# Designing a minibinder against a Clostridium LURP-one-related protein

The target was a LURP-one-related/scramblase family protein from Clostridium, possibly a single domain of it.

Target sequence: MKYILSENLVAISNDYKVKDTEGNLRYEIDGKISASSEKLYFKDHSGNKLFKLKKKLLSFNDSFIIEKNGEDYAEVHKKLLTPLKENFILDTPYGEIEIKGDFIDHEFEFFDEDNEKIAKVSKDLILETDKYVVDVFEFDDHALILAASIIIDLVEHDEGEE

Starting binder, 85 residues: DERKRLRRRLRSALFRSLDGDPAADREIRDLRRQLRALPPGPDAAEHERRVARLMSFYERELAAIASGQDESAAARRRRRRRRRQ

A model of the two together, with the target as the first chain:
């Protein structure tokens, strides 16, 4: 299933909208953040909080916790391959998912523990350059894939400001 | 690869069961039976470990529901009611 991911580039908020290819809102990130912590809420189209996304402080590898129902559900972190190249890992109760590609160009893919491609992120080349297509092939928790895609975008934005 | 396909189907059925689909419970039983019926392969031990991980997570989540984690149960009931049109 294909989703269109749009970000709001206002510096104070990290608002994202996730729509289907027909323009229907499916999910939303709501970045109501206190000055002391960066916490994001991933919501369905009805406003129900599905996940809380929390940056791990004091992490060597830019880790985010995806919290569901008050408990740690999954984690996104960097995997260094060389000093200049990295992948991401999404640790889930369903297994480890490796995320590979060109994160600067927003061209990356999700692979399960059997090395099968379960999702892909790419630029929307049809209409606008500030949107991404997330295509989920073989994974039931689409919201988890979308949350991880947004986390990677946030992490790459932070690194690009050095 | 039939083991990998059946394992991925089992993952999907477990997710749907936790999300409140009662039809998924029969599918879980059928998939476990099919997995047990396959002859041993070169990766049988690795496959068994991955299935065990999925089942351990599933059983833990079911136990959390049974212990009365009200917010989680309430969220699932709201999702079921919304599916009724």
């Amino acid at each position: 299933m294909k989703y269109i991911l749009s970000e709001n580039l206002v510096a104070i908020s990290n608002d994202y909208k996730v729509k289907d290819t027909e323009g229907n809102l499916r999910y939303e990130i709501d970045g109501k953040i206190s000055a002391s912590s960066e916490k994001l809420y991933f919501k369905d189209h009805s406003g129900n909080k599905l996940f809380k996304l929390k940056k791990k402080l004091l992490s060597f590898n830019d880790s985010f916790i995806i919290e569901k129902n008050g408990e740690d559900y999954a984690e996104v972190h960097k995997k260094l391959l060389t000093p200049l190249k990295e992948n991401f890992i999404l640790d889930t109760p369903y297994g480890e998912i490796e995320i590979k590609g060109d994160f600067i160009d927003h061209e990356f893919e999700f692979f399960d523990e059997d090395n099968e491609k379960i999702a892909k992120v790419s630029k929307d080349l049809i209409l606008e350059t500030d949107k991404y297509v997330v295509d989920v092939f073989e994974f039931d928790d689409h919201a988890l894939i979308l949350a991880a895609s947004i986390i990677i975008d946030l992490v790459e934005h932070d690194e690009g400001e050095e | 690869d039939e083991r990998k396909r059946l394992r991925r189907r089992l993952r999907s059925a477990l997710f749907r069961s936790l999300d409140g689909d009662p039809a998924a419970d029969r599918e879980i039983r059928d998939l476990r039976r099919q997995l047990r019926a396959l002859p041993p392969g070169p990766d049988a031990a690795e496959h068994e470990r991955r299935v065990a991980r999925l089942m351990s997570f599933y059983e833990r989540e079911l136990a959390a529901i049974a212990s009365g984690q009200d917010e989680s149960a309430a969220a699932r009931r709201r999702r079921r009611r919304r599916r009724r049109q």

The target's site spanned strands and loops. It included an acidic stretch from Asp112 to Glu116, a second acidic patch at Asp140 and Asp141, and the ring side chains of Tyr73, Pro93 and Tyr94. Asn69, Lys68 and Glu71 offered further polar groups.

None of these binders was made or assayed, and all structures and effects on binding are predictions. Each trial mutated the best binder so far, called the incumbent, and was compared with it.

## Trial 1: Lys4Ser + Arg7Tyr + Phe15Ile

These helix 1 mutations were predicted to diminish binding, and the variant could not be placed reliably. In the starting binder, Lys4 rested against target Asp114, Arg7 formed a salt bridge with it, and Phe15 lay on target Tyr94, Asp140 and Asp141. Removing positive charge beside an aspartate and shrinking an aromatic contact could both have hurt.

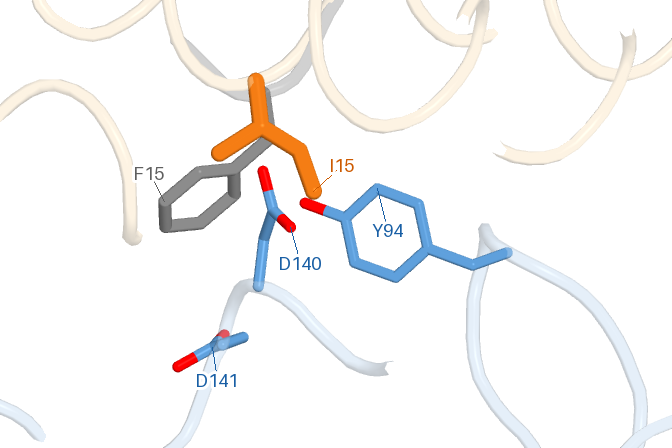
Phe15Ile overlaid on the earlier pose near target Tyr94, Asp140 and Asp141, with the old side chain gray, the new one orange and target residues blue. Throughout, dashed lines are the polar contacts of just the one model drawn; a bond that most other predictions lack is treated as absent in the text.

## Trial 2: Arg11Val + Ser12Leu + Arg50Trp

Predicted affinity fell, and no dependable binding mode emerged. Binder Arg11 had touched target Tyr94 and Phe139 and hydrogen-bonded to the Glu138 backbone, while binder Ser12 bonded to target Asp140. On helix 3, Arg50 had paired with target Glu113 and Asp114. Three hydrophobic replacements probably suited this acidic surface poorly, though their individual effects could not be separated.

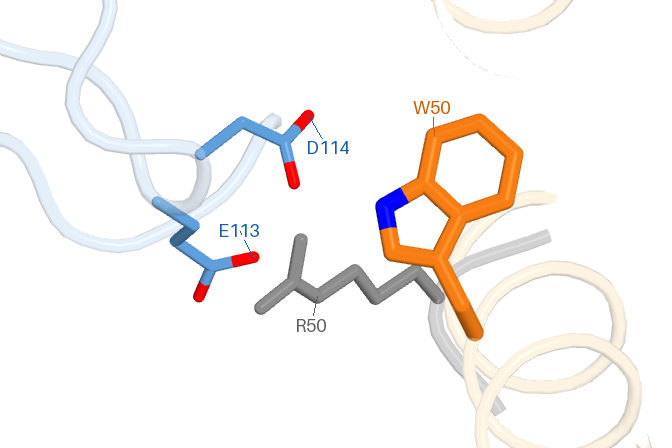
Arg50Trp overlaid on the earlier pose beside target Glu113 and Asp114.

## Trial 3: Ser12Arg + Arg53Leu + Arg82Thr

The modelled interface deteriorated, leaving the binder's position uncertain. On helix 3, Arg53 had lain over target Gly95 and formed a salt bridge with Glu113, which leucine cannot do. Arginine at binder position 12 could in principle pair with target Asp140, but needs far more room than serine. Arg82, on helix 4, had no persistent contact, making it the least likely cause.

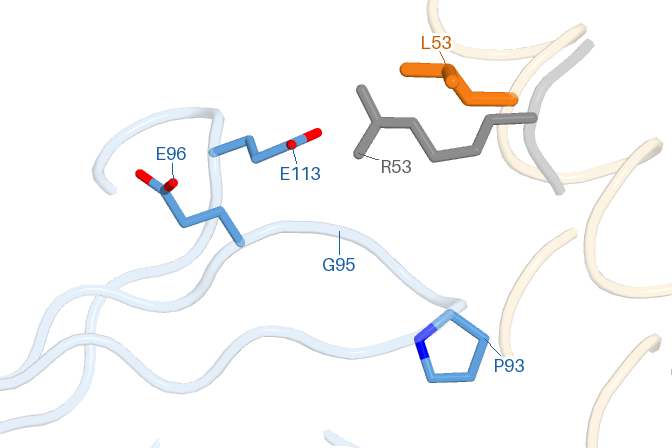
Arg53Leu overlaid on the earlier pose near target Pro93, Gly95, Glu96 and Glu113.

## Trial 4: Lys4Glu + Phe15Ile + Arg82Lys

This combination was predicted to diminish binding and yielded no trustworthy pose. Glutamate at binder position 4 would put a negative charge beside target Asp114. Isoleucine again removed the flat ring that had covered target Tyr94 and the neighbouring aspartates. Either seemed a likelier cause than the conservative Arg82Lys.

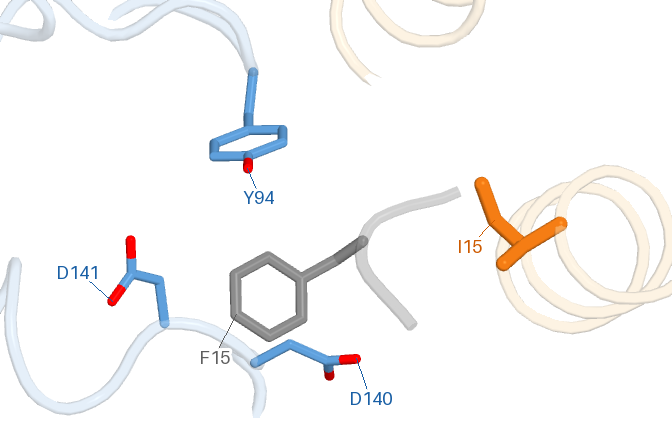
Phe15Ile superimposed on the earlier pose, with target Tyr94, Asp140 and Asp141.

## Trial 5: Lys4Arg + Arg11Ile + Arg82Gln

Predicted affinity held roughly steady, so the starting design remained the incumbent. The pose shifted, and binder Arg4 added a salt bridge to the packing against target Asp114. Binder Ile11 kept contact with target Tyr94 but lost Phe139 and the Glu138 backbone. Gln82 made no lasting contact. A gain at position 4 may have offset a loss at 11, but Arg11 was evidently replaceable in this setting.

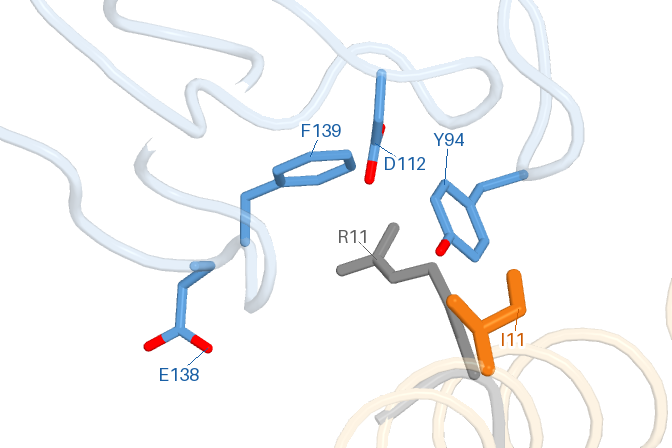
Arg11Ile with target Tyr94, Asp112, Glu138 and Phe139.

## Trial 6: Ser12Thr + Phe57Tyr

With this pair, the modelled interface deteriorated and no pose was convincing. Phe57, on helix 3, had nestled against target Tyr73, Pro93 and Tyr94, where a hydroxyl at the ring's tip may have fitted badly. Threonine's extra methyl might instead have disturbed the hydrogen bond from binder position 12 to target Asp140. The contacts did not settle which mattered.

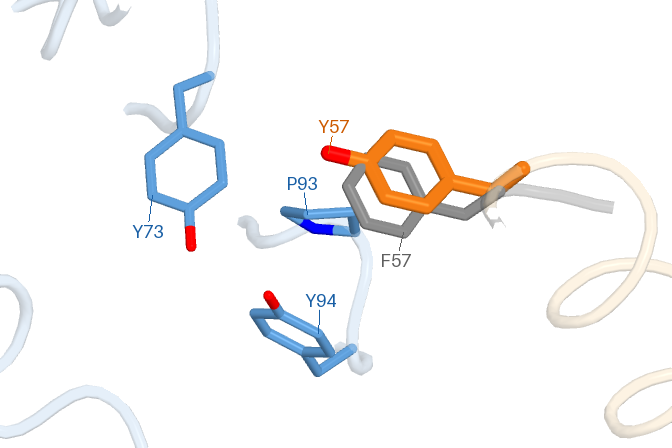
Phe57Tyr overlaid on the earlier pose against target Tyr73, Pro93 and Tyr94.

## Trial 7: Arg50Gln + Ala75Glu + Arg79Ala

Predicted affinity rose sharply, and this variant became the incumbent. The mutated positions did not explain why. Binder Gln50 only grazed target Glu113, giving up arginine's salt bridges and backbone hydrogen bond, while positions 75 and 79 on helix 4 had no stable contacts before or after.

The gains appeared elsewhere. Binder Arg11 traded its bond to the target's Glu138 backbone for a salt bridge with Asp112, and binder Asp70, in a loop, packed against and hydrogen-bonded to target Asn69. Reducing the positive charge of the arginine-rich helix 4 may have helped that region settle.

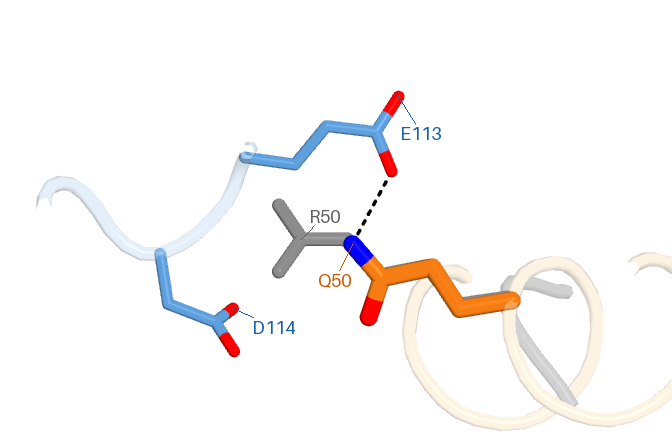
Arg50Gln beside target Glu113 and Asp114.

## Trial 8: Glu61Lys + Ala64Val + Asp70Ser

The modelled interface deteriorated severely, with no reliable placement. Glu61, on helix 3, had formed a salt bridge with target Lys68, so the mutation would bring like charges together. Binder Ala64 had only brushed target Asn69, and serine might not reach that residue as Asp70 had. Although much of the site was acidic, this part appeared to prefer an acidic partner.

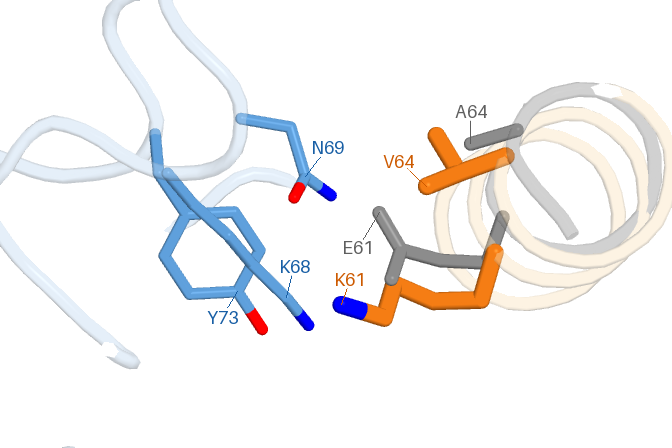
Glu61Lys + Ala64Val overlaid on the earlier pose near target Lys68, Asn69 and Tyr73.

## Trial 9: Arg29Glu + Phe57Trp

These mutations were predicted to boost binding, and both were carried forward. Binder Trp57 kept the packing on target Pro93 and Tyr94 and now hydrogen-bonded to Tyr73. Tryptophan offers a broad ring with an NH donor, positioned differently from tyrosine's hydroxyl. Binder Arg53 also gained hydrogen bonds to the target backbone at Thr92 and Pro93. Position 29, on helix 2, stayed out of contact, so tryptophan was the likelier contributor, though it was not tested alone.

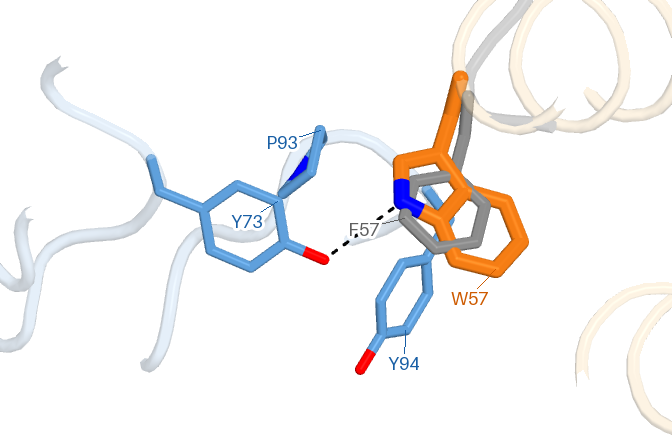
Phe57Trp against target Tyr73, Pro93 and Tyr94.

## Trial 10: Arg7His + Trp57Leu + Gln69His

Predicted affinity fell steeply, and the binder had no well-defined pose. Histidine is shorter than arginine and mostly neutral, a poor substitute in the salt bridge to target Asp114. Leucine could neither match tryptophan's surface nor bond to target Tyr73. The binder's loop residue Gln69 had touched target Asn69 and bonded to its backbone, so all three mutations put contacts at risk.

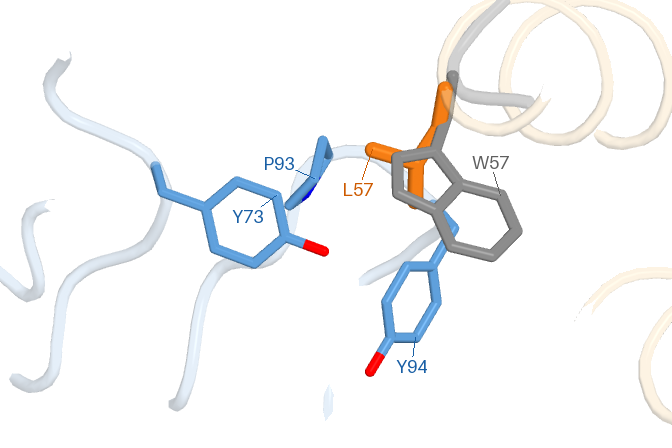
Trp57Leu overlaid on the earlier pose near target Tyr73, Pro93 and Tyr94.

## Trial 11: Arg53Asn + Trp57Leu

This pair was predicted to diminish binding greatly, and no credible pose was found. Binder Arg53 had stretched along target Pro93, Tyr94 and Gly95, bonding to the backbone and forming salt bridges with Asp91 and Glu113. Asparagine lacks both that reach and the charge. With Trp57 also reduced to leucine, helix 3 probably lost much of its hold on the target's Pro93 loop.

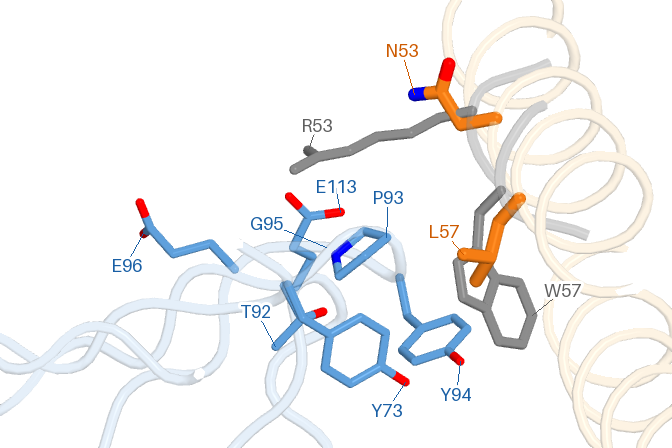
Arg53Asn + Trp57Leu near target Tyr73, Pro93, Tyr94, Gly95 and Glu113.

## Trial 12: Lys4Tyr + Leu54Ile

A large fall in predicted affinity followed, along with an uncertain pose. Tyrosine put a bulky neutral ring where binder Lys4 had met target Asp114. Leu54, on helix 3, had rested on target Tyr94. Isoleucine is equally hydrophobic but branches closer to the backbone, which could have spoiled that fit.

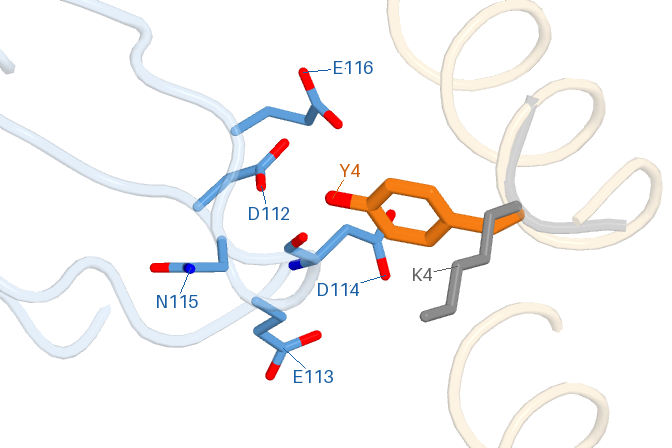
Lys4Tyr overlaid on the earlier pose beside the target's Asp112 to Glu116 stretch.

## Trial 13: Gln69Met + Asp70Glu + Ser72Ala

The modelled interface deteriorated markedly. Binder positions 69 and 70 both lost their hold on target Asn69, and position 72, on helix 4, no longer touched target Asn48. Methionine lacks glutamine's hydrogen-bonding amide, and glutamate may have been too long to replace aspartate. Binder Arg8 also lost target Glu116, and binder Leu54 lost target Tyr94, suggesting that the disturbance spread beyond the loop.

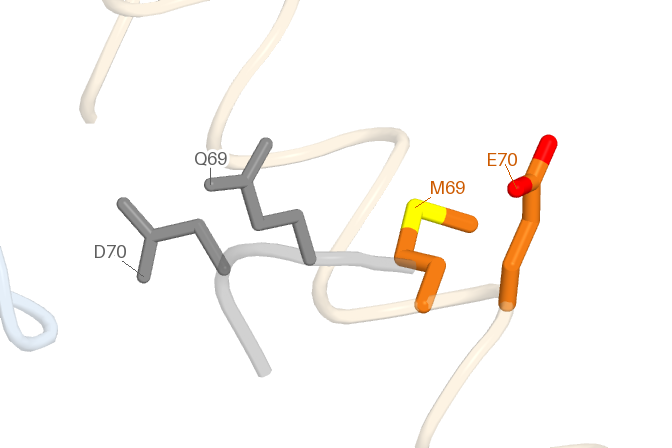
Asp70Glu + Gln69Met with the old binder overlaid on the new pose, where no target residue is near enough to draw.

## Trial 14: Arg7His + Gln69Lys

Predicted affinity fell a long way, and the complex could not be modelled with confidence. Histidine again replaced an arginine that paired with target Asp114. Lysine removed the binder amide that had bonded to the target's Asn69 backbone, although its charge could suit nearby Glu71. This trial alone could not divide the loss between them.

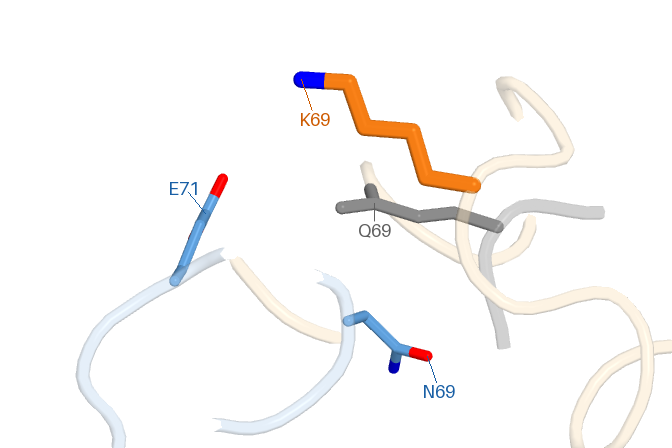
Gln69Lys near target Asn69 and Glu71.

## Trial 15: Ser12Arg + Trp57Phe + Gln69Glu

Together these were predicted to diminish binding substantially. Binder Arg12 touched target Asp140 without a salt bridge or serine's hydrogen bond. Binder Phe57 still packed against target Tyr73, Pro93 and Tyr94 but could not hydrogen-bond. Binder Glu69 sat near target Glu71, where repulsion was likely. Binder Arg11 regained its bond to the target's Glu138 backbone, evidently too little to compensate.

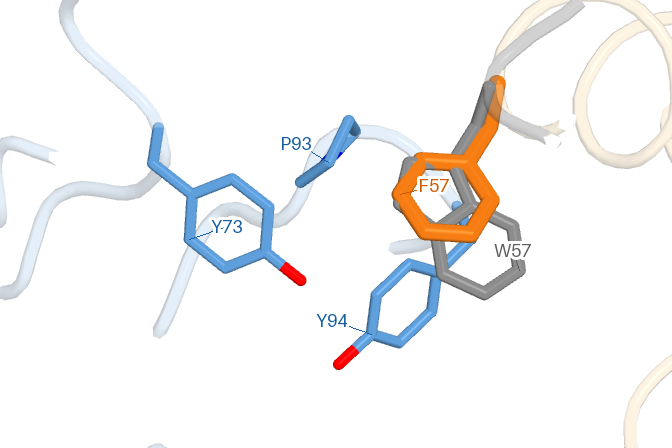
Trp57Phe against target Tyr73, Pro93 and Tyr94.

## Trial 16: Arg7His + Gln50Ile + Arg76Pro

Here the modelled interface deteriorated heavily, and no pose was reliable. Besides replacing Arg7, the variant put a hydrophobic side chain beside target Glu113. Binder Arg76 had only skimmed target Leu50, but proline lacks a backbone NH and could have distorted helix 4.

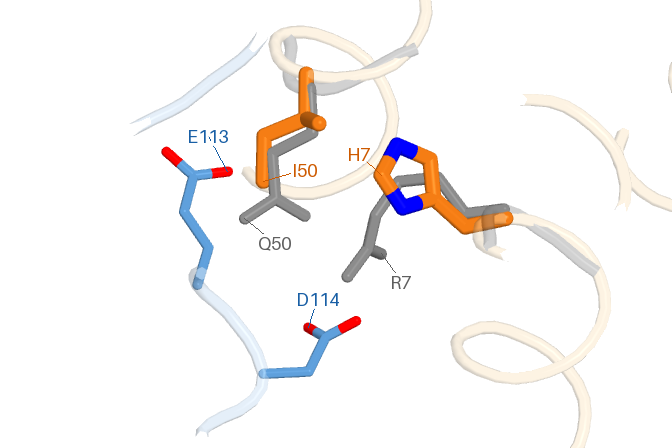
Gln50Ile + Arg7His overlaid on the earlier pose beside target Glu113 and Asp114.

## Trial 17: Gln50Arg + Gln69Lys + Ser72Ala

Predicted affinity rose, making this variant the incumbent. Binder Arg50 recovered its salt bridges with target Glu113 and Asp114 and its bond to the Glu113 backbone. Binder Lys69 exchanged contact with target Asn69 for a salt bridge with Glu71, while binder Ala72 stayed against target Asn48. The new charge pairs plausibly explained the gain. They also suggested that Arg7His was the main liability in trial 14, and that trial 7 improved despite losing Arg50.

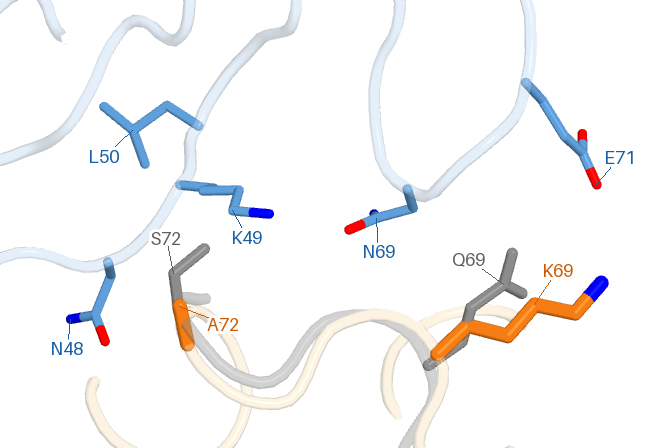
Gln69Lys + Ser72Ala near target Asn48, Asn69 and Glu71.

## What the predictions favor

The trial 17 design was the best overall, with a confidently modelled interface and far higher predicted affinity than the start. It carried Arg29Glu + Phe57Trp + Gln69Lys + Ser72Ala + Ala75Glu + Arg79Ala.

Final binder: DERKRLRRRLRSALFRSLDGDPAADREIEDLRRQLRALPPGPDAAEHERRVARLMSWYERELAAIASGKDEAAAERRRARRRRRQ

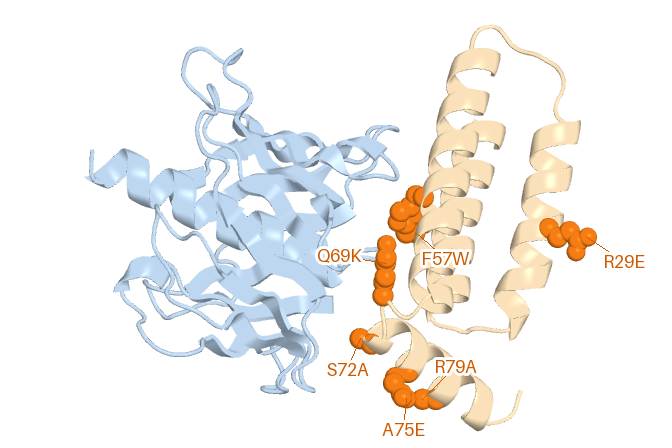
The final complex, with the target pale blue, the binder pale orange and side chains differing from the start as orange spheres.

Because mutations always came in groups, the preferences at each position remain inferences. Against the target's Asp112 to Glu116 stretch, the predictions favored long, positive binder side chains: lysine or arginine at 4, and arginine at 7, 8, 50 and 53. Arginine at 11 joined them, although positions 11 and 50 each tolerated a neutral residue in one combination.

Around target Tyr73, Pro93 and Tyr94, the models favored binder Phe15, Leu54 and Trp57, the last supplying both ring surface and a hydrogen bond. Target Asp140 was best served by the small binder Ser12. Further along, binder Glu61 suited target Lys68, binder Lys69 suited target Glu71, and binder Asp70 suited target Asn69, with a small residue at 72 against target Asn48.

The predictions argued against histidine at binder position 7, larger residues at 12, and aliphatic replacements for the rings at 15 and 57. They also disfavored short or hydrophobic residues at 53 and like charges facing the target at 4, 61 or 69.